# An antibody Fv against a bacterial thioredoxin domain-containing protein

The target was a bacterial thioredoxin domain-containing protein: MIPDYTESNFAGIEHGNGVAVIRFHAPWCEPCRRSEHLFDEAVTLFPAAVRAGKVNVMQAPVLAAKYAVWGLPVVLIFKDGREFARISGPQTASVFGEAVHDALL

The starting Fv, numbered sequentially along each chain: VH: QVQLVQSGAEVKKPGASVKVSCKASGYTFTSFYIHWVRQAPGQGLEWMGWIYPGIGVTNYAQKFQGRVTMTRDTSISTAYMELSRLRSDDTAVYYCARQGGGFTSQAAKALAYWGQGTLVTVSS VL: DIQMTQSPSSLSASVGDRVTITCRASQSVYNELNWYQQKPGKAPKLLIYAADNLQSGVPSRFSGSGSGTDFTLTISSLQPEDFATYYCQQSYVPPLTFGQGTKVEIK

Predicted complex (target, then binder):
């Protein structure tokens, strides 16, 4: 189960250590709906220490603005609470996996 | 009722800077993106960038990166666009525009409300 | 950057005519395409957002269609107040680019 984040519970990501993989999306976003299963699959392949999460920009507009999220979907990879990488648009599990391995190095 | 009122026309010399204001009323200023769009005489519309006034985050079109600064003063519900090192081809009408409804609407990515425009003329 | 190309650049039409303006994106913008009307000396006015949604207060003779790269604005029965320049704009990713405009003139 991949947790949902808003401004109210995102502090653990921004102040935490290690790697977190956060997907920004919206309910009306067609490429988001078509690609969600690819992200969900990728998450099952991450090392156990890697955190995963989702942000619905409709419920968290300040987070979307803070991280300059406009085009959807986008996946942000945080390392030690700071943005390490950004993956725009629908992508395959291998793209996410490679980015996570880079962040873990 | 949403209203955006811009500062008056300006005449500048090449190399100077201009700062255009956009005073917002009729809504919660901090909760909606403000965009800046310009239009040279007889030409089309050109997007310059946006600011999210609640936290002051900006995004600039590459063409203006390094010359444009977008700011706001939340105490007076006013957005600003400053363009430096002006050239004659910066002569244009500059518009501020607010996004449609917040992130709860598909209109949030469209430019639903516009200021009246500010003519900036750059001539020697 | 995503380029937006409108066609035609201008057209002449009579009151009552059906008018169609097209807009092509250089890559998919899904449904994130907006249409604006602009009259001389005035700010643009939003007509259509997200490809086919009519903005509040816009007459029902205006409609939008399309997705991906190809979009159409239609005016079903042109009225005297519709002589203006029309712009498409993609809002999928920055920079939020406009088409070059289509001027609709009286025949």
């Amino acid at each position: 189960m991949i947790p949902d984040y808003t401004e109210s519970n995102f502090a653990g990501i921004e102040h935490g250590n290690g790697v977190a993989v956060i997907r920004f999306h919206a309910p009306w976003c067609e490429p988001c709906r078509r690609s969600e299963h690819l992200f969900d699959e990728a998450v099952t392949l991450f090392p156990a220490a890697v955190r995963a999460g989702k942000v619905n920009v409709m419920q968290a507009p300040v987070l979307a603005a803070k991280y300059a999220v406009w085009g959807l979907p986008v996946v942000l990879i945080f390392k030690d609470g700071r943005e390490f990488a950004r993956i725009s648009g629908p992508q395959t599990a291998s793209v996410f996996g490679e980015a996570v391995h880079d962040a873990l190095l | 009722q949403v209203q955006l009122v811009q500062s008056g026309a300006e005449v500048k010399k090449p190399g100077a800077s201009v700062k255009v204001s956009c005073k917002a009323s009729g809504y919660t200023f901090t909760s909606f993106y403000i965009h800046w769009v310009r239009q040279a005489p007889g030409q089309g519309l050109e997007w310059m960038g946006w600011i999210y006034p609640g936290i002051g985050v900006t995004n600039y079109a590459q063409k203006f990166q390094g010359r444009v600064t977008m700011t706001r003063d939340t105490s007076i519900s006013t957005a600003y666009m400053e363009l430096s090192r002006l050239r004659s081809d910066d002569t244009a009408v500059y518009y501020c525009a607010r996004q449609g409804g917040g992130f709860t609407s598909q209109a949030a990515k469209a430019l639903a409300y516009w200021g009246q425009g500010t003519l900036v003329t750059v001539s020697s | 950057d995503i380029q937006m190309t409108q066609s035609p650049s201008s057209l002449s039409a009579s009151v009552g005519d059906r008018v169609t303006i097209t807009c092509r994106a250089s890559q998919s913008v899904y449904n994130e395409l907006n249409w604006y009307q602009q009259k001389p000396g005035k700010a643009p006015k939003l007509l259509i957002y997200a490809a086919d949604n009519l903005q509040s207060g816009v007459p029902s003779r205006f409609s939008g269609s399309g997705s991906g790269t190809d979009f159409t604005l239609t005016i079903s029965s042109l009225q005297p107040e519709d002589f203006a320049t029309y712009y498409c704009q993609q809002s999928y990713v920055p920079p939020l680019t406009f088409g070059q405009g289509t001027k609709v003139e009286i025949k």

All structures and binding effects here were predicted by computation, and none was measured.

## Around target Trp70

The first mutant changed heavy tyrosine 33 to isoleucine and light tyrosine 30 to glutamate, and was expected to weaken the complex greatly. Heavy Tyr33 had rested against target Trp70, and light Tyr30 against target Pro31. The mutant could not be placed reliably, perhaps because both ring-to-ring contacts were gone. The starting design remained the parent, the best so far and the basis for the next mutant.

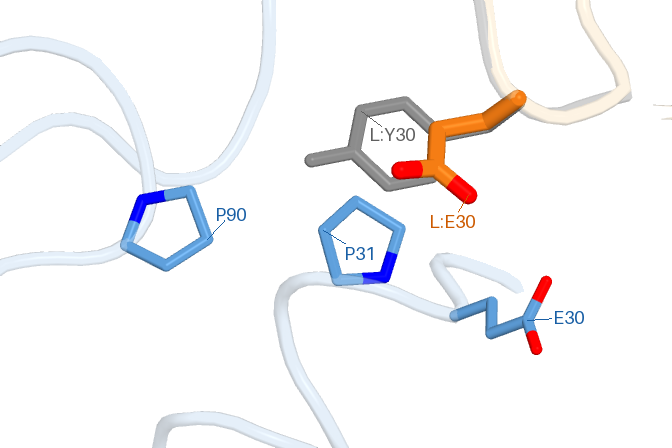
Light tyrosine 30 (old side chain, gray) to glutamate (new, orange), overlaid on the parent's pose beside target Glu30, Pro31 and Pro90 (blue). Here and below, any dashes link polar atoms that lie close in one sampled model; the description keeps to bonds found in a majority of the models.

Changing light tyrosine 92 to tryptophan and light proline 94 to leucine was likely a setback. The tryptophan lay against target Pro31, Leu72, Gly89 and Pro90, a surface the tyrosine had at most grazed. The leucine still met target Trp70, but heavy Trp50 no longer did, suggesting that contact gained at the edge cost some at the centre.

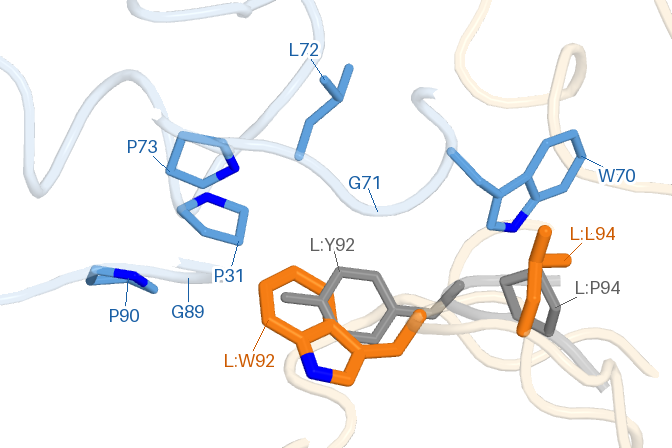
Light tyrosine 92 to tryptophan and proline 94 to leucine, with target Pro31, Trp70, Leu72 and Pro90.

With heavy lysine 109 changed to isoleucine and light tyrosine 30 to methionine, predicted affinity was far lower. No dependable binding mode emerged. The lysine had lain along target Trp70 and hydrogen-bonded to its backbone, a bond that an isoleucine side chain cannot make.

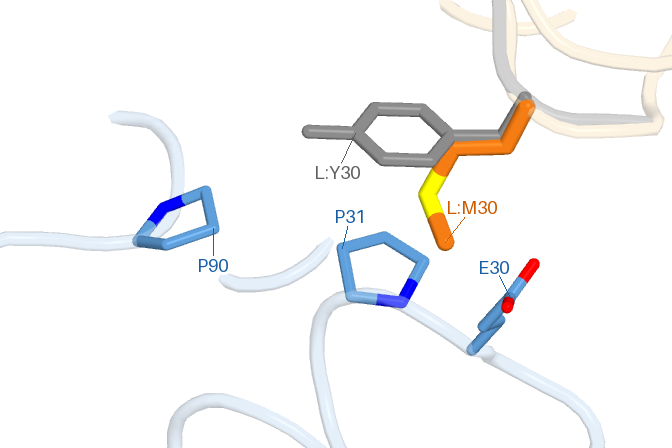
Light tyrosine 30 to methionine, overlaid on the parent's pose near target Pro31.

Heavy tyrosine 52 to leucine, again with light tyrosine 30 to methionine, was expected to weaken the complex severely. The rings had covered target Ala65 and Pro31, respectively. Aliphatic replacements may have covered them poorly, although the mutant's position was too uncertain to tell.

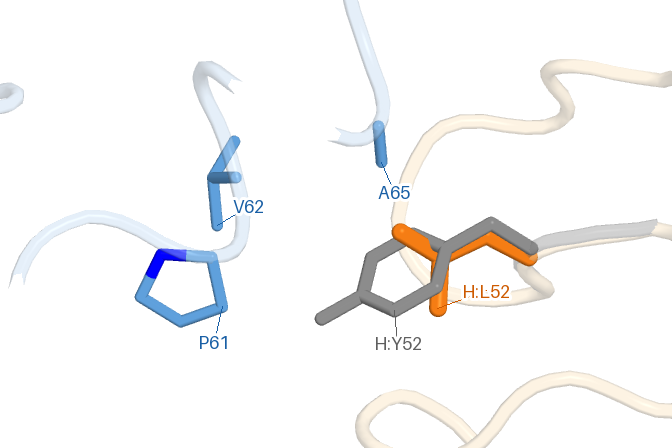
Heavy tyrosine 52 to leucine, overlaid on the parent's pose near target Val62 and Ala65.

Heavy histidine 35 to tyrosine with heavy tyrosine 52 to isoleucine was likely a major setback, and gave no trustworthy structure. The histidine had touched target Trp70, where a larger ring might not fit, and the ring over target Ala65 was again missing.

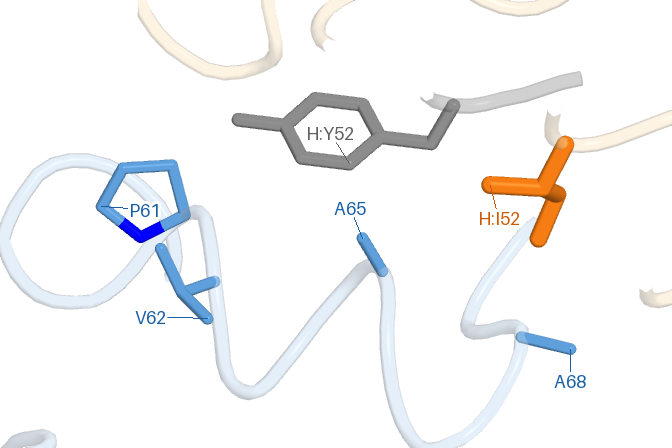
Heavy tyrosine 52 to isoleucine, with target Pro61, Val62 and Ala65.

Once heavy tyrosine 33 became tryptophan and heavy tyrosine 52 became phenylalanine, computed affinity fell sharply. Their former contacts with target Trp70 and Ala65 could not be modelled with confidence. Keeping both positions aromatic was apparently not enough, so ring size or the hydroxyls may have mattered.

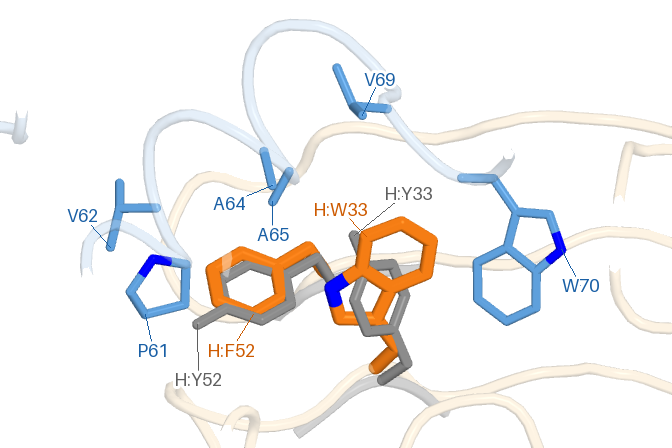
Heavy tyrosine 33 to tryptophan and tyrosine 52 to phenylalanine, with target Ala65 and Trp70.

## Heavy CDR3 and the surrounding loops

Heavy phenylalanine 103 to tyrosine with heavy lysine 109 to tryptophan was expected to destabilize the complex greatly. The phenylalanine had sat on target Met58 and Pro61, a nonpolar patch where a hydroxyl might be unwelcome. The lysine's bond to target Trp70 was also sacrificed, and the Fv had no clear placement.

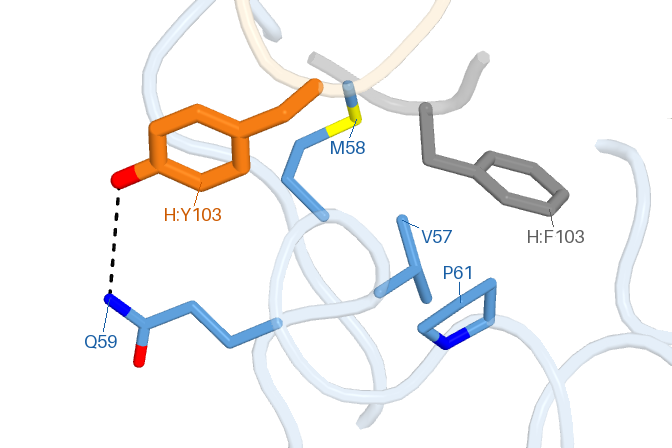
Heavy phenylalanine 103 to tyrosine, with target Met58 and Pro61.

Heavy alanine 108 to valine with light tyrosine 30 to isoleucine was probably a large step back. The alanine had only brushed target Trp70, while the tyrosine had covered target Pro31. Two β-branched residues may have strained their loops, but there was no reliable structure to check.

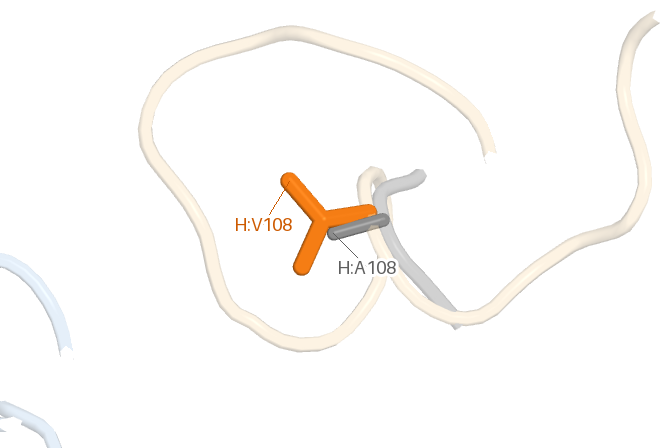
Heavy alanine 108 to valine, overlaid on the parent's pose, with no target residue close enough to draw.

With heavy histidine 35 changed to methionine and heavy valine 57 to glycine, predicted affinity was much lower. Methionine still reached target Trp70, but glycine gave up the valine's contact with target Ala65. Heavy Ile55 also left target Val62, and heavy Phe103 left target Met58, as though that flank had loosened.

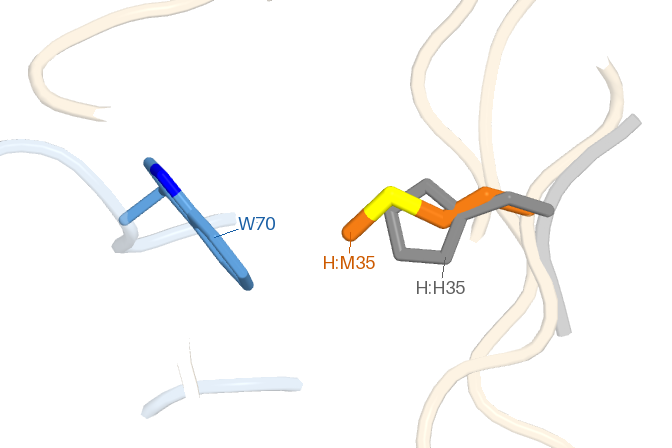
Heavy histidine 35 to methionine, beside target Trp70.

Light proline 94 to arginine with light leucine 96 to phenylalanine was expected to weaken the complex drastically, leaving its geometry unresolved. Both original residues had formed a compact nonpolar wall against target Trp70, which plausibly could not absorb the added charge and bulk.

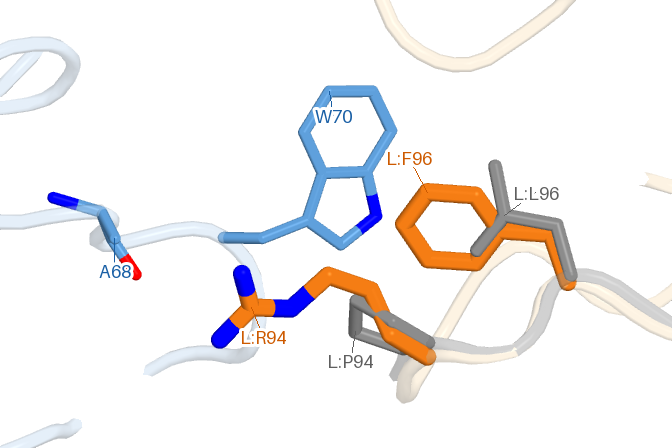
Light proline 94 to arginine and leucine 96 to phenylalanine, overlaid on the parent's pose near target Ala68 and Trp70.

Heavy valine 57 to lysine with light tyrosine 30 to methionine was likely a setback. The lysine merely skimmed target Ala65, heavy Ile55 lost target Val62, and heavy Thr104 replaced Phe103 against target Met58. The methionine kept target Pro31 and added Pro90, hinting that its earlier partner mutations had contributed to those larger losses. The parent was still the starting design.

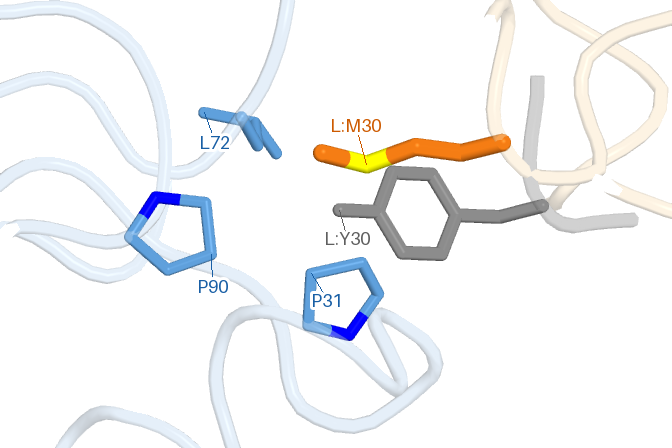
Light tyrosine 30 to methionine, with target Pro31, Leu72 and Pro90.

## Facing target Trp28 and Met58

Once heavy phenylalanine 103 became methionine and heavy threonine 104 became leucine, predicted affinity was higher, and this mutant became the parent. The contacts did not explain the gain. Methionine touched target Met58 and Pro61 more lightly than phenylalanine had, and leucine only grazed target Trp28 and Met58.

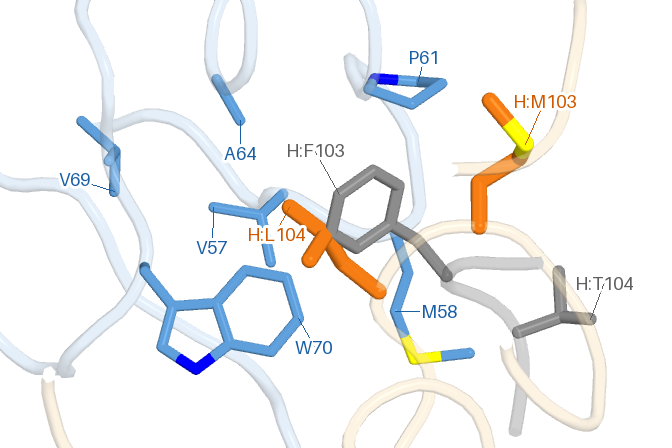
Heavy phenylalanine 103 to methionine and threonine 104 to leucine, with target Val57, Met58 and Pro61.

Heavy leucine 104 to methionine with heavy serine 105 to arginine was expected to weaken the complex greatly. Both positions had lain at the fringe of target Trp28 and Met58. A long, charged arginine may have suited that greasy surface poorly, though no convincing arrangement emerged.

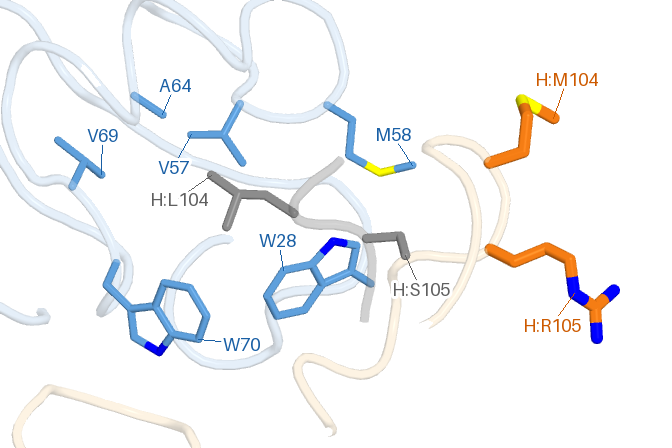
Heavy leucine 104 to methionine and serine 105 to arginine, overlaid on the parent's pose near target Trp28 and Met58.

Heavy valine 57 to threonine with heavy methionine 103 to tryptophan was likely an improvement, and both were carried forward. Threonine, shaped much like valine, kept the contact with target Ala65 and added a hydrogen bond to its backbone. Where methionine had made only glancing contacts, tryptophan spread across target Trp28, Val57, Pro61 and Trp70, and its backbone hydrogen-bonded to Trp28. Heavy Trp50 also gained target Ala68. Either mutation could have supplied the benefit.

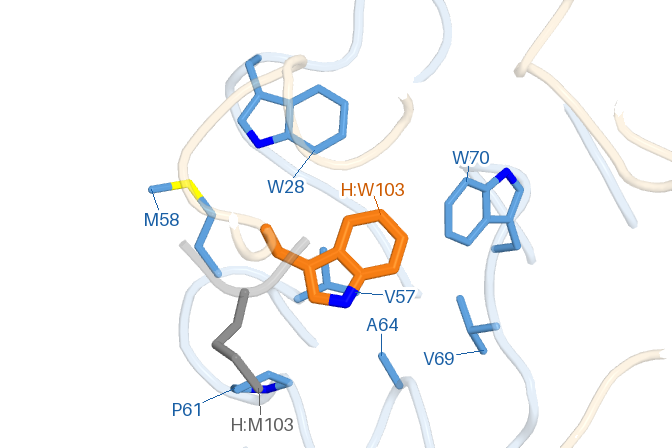
Heavy methionine 103 to tryptophan, with target Trp28, Val57, Pro61 and Trp70.

With heavy glutamine 106 changed to proline and heavy alanine 108 to glycine, computed affinity rose, giving a new parent. Proline kept the contact with target Trp28, and glycine stayed marginal to target Trp70, but the loop seemed to resettle. Heavy Leu104 took over the backbone hydrogen bond to target Trp28 and reached Trp70, while heavy Trp103 released target Trp28 and Val57. Heavy Thr57 also gained target Ala68.

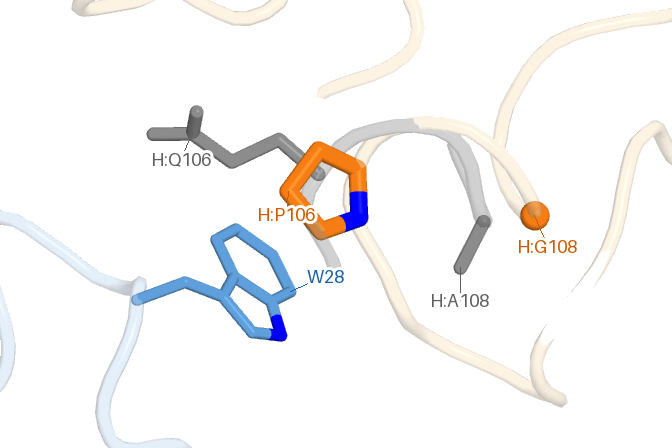
Heavy glutamine 106 to proline and alanine 108 to glycine, with target Trp28.

## Across the heavy and light loops

Heavy threonine 58 to aspartate with light tyrosine 30 to threonine was expected to weaken the complex severely. Heavy Asp58 still brushed target Ala68, and light Thr30 still met target Pro31. The damage may have been indirect, since target Trp28 lost its hydrogen bond with heavy Leu104 and its contact with heavy Lys109.

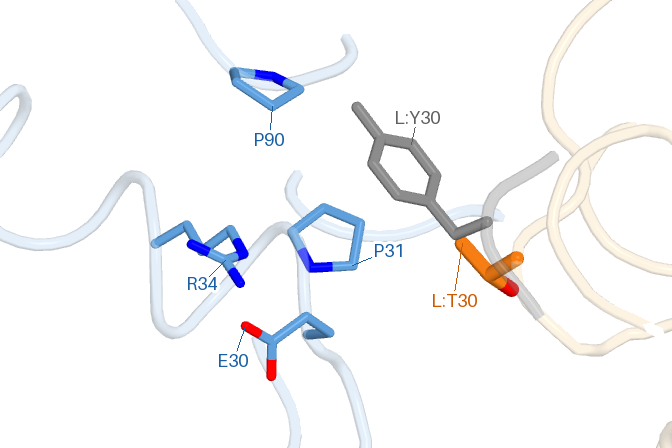
Light tyrosine 30 to threonine, with target Glu30, Pro31 and Arg34.

Heavy lysine 109 to glutamine with light serine 91 to valine was likely a major setback, with no credible docking geometry. The lysine had bridged target Trp28 and Trp70, which the shorter glutamine might not manage. The serine had bonded to target Trp70 through its own backbone, so any harm from valine was more plausibly steric.

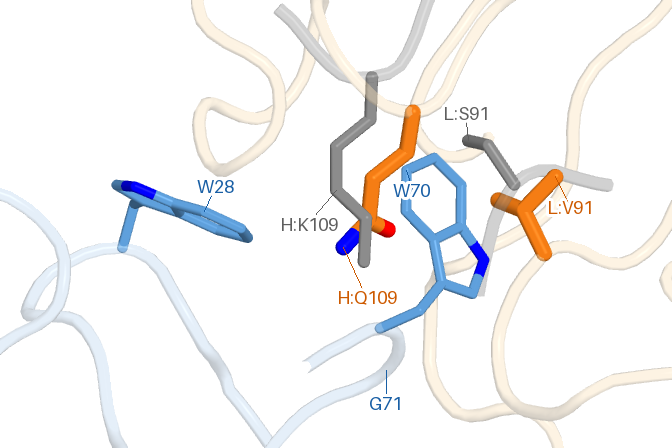
Heavy lysine 109 to glutamine and light serine 91 to valine, with target Trp28, Trp70 and Gly71.

Once heavy leucine 104 became tyrosine and light proline 94 became serine, predicted affinity was lower. Tyrosine kept target Val57 and bonded to the backbone of target Val69, but lost the leucine's links to target Trp28 and Trp70. Serine scarcely reached Trp70, and light Glu32 left target Trp28. A new contact between light Tyr30 and target Glu30 apparently could not compensate.

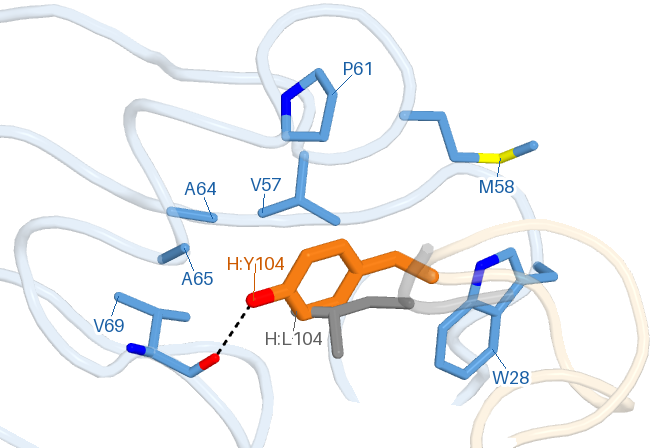
Heavy leucine 104 to tyrosine, with target Trp28, Val57 and Val69.

## The whole interface

The best design carried heavy Thr57, Trp103, Leu104, Pro106 and Gly108 with an unchanged light chain, and was predicted to bind far better than the start.

Its sequence: VH: QVQLVQSGAEVKKPGASVKVSCKASGYTFTSFYIHWVRQAPGQGLEWMGWIYPGIGTTNYAQKFQGRVTMTRDTSISTAYMELSRLRSDDTAVYYCARQGGGWLSPAGKALAYWGQGTLVTVSS VL: DIQMTQSPSSLSASVGDRVTITCRASQSVYNELNWYQQKPGKAPKLLIYAADNLQSGVPSRFSGSGSGTDFTLTISSLQPEDFATYYCQQSYVPPLTFGQGTKVEIK

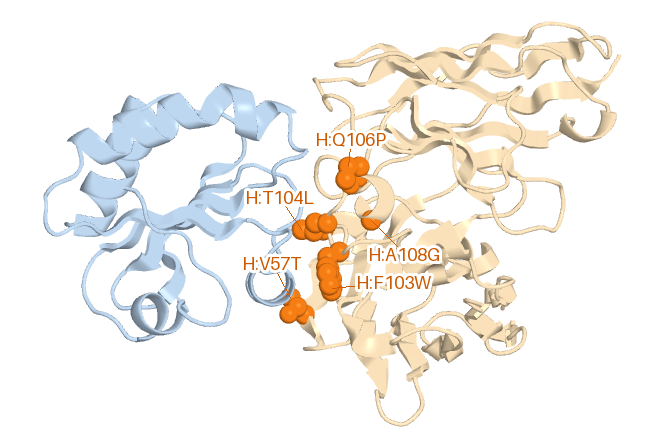
The final complex, with the target pale blue, the Fv pale orange and the mutated side chains as orange spheres.

The predictions favored enclosing target Trp70 with the rings of heavy Tyr33, His35 and Trp50 and the compact light Pro94 and Leu96, supported by hydrogen bonds from heavy Lys109 and the light Ser91 backbone. Around target Ala65 they favored heavy Tyr52, nonpolar Ile55 and a small hydrogen-bonding residue at heavy 57. Toward target Trp28 and Pro61, they preferred a large aromatic at heavy 103 and leucine at 104, with proline and glycine probably shaping the loop.

They argued against replacing heavy Lys109, heavy Tyr52 or light Tyr30, crowding the Trp70 pocket, or trading contact with either target tryptophan for contact at the rim. Because every mutation came paired with another, each single-position preference remained an inference.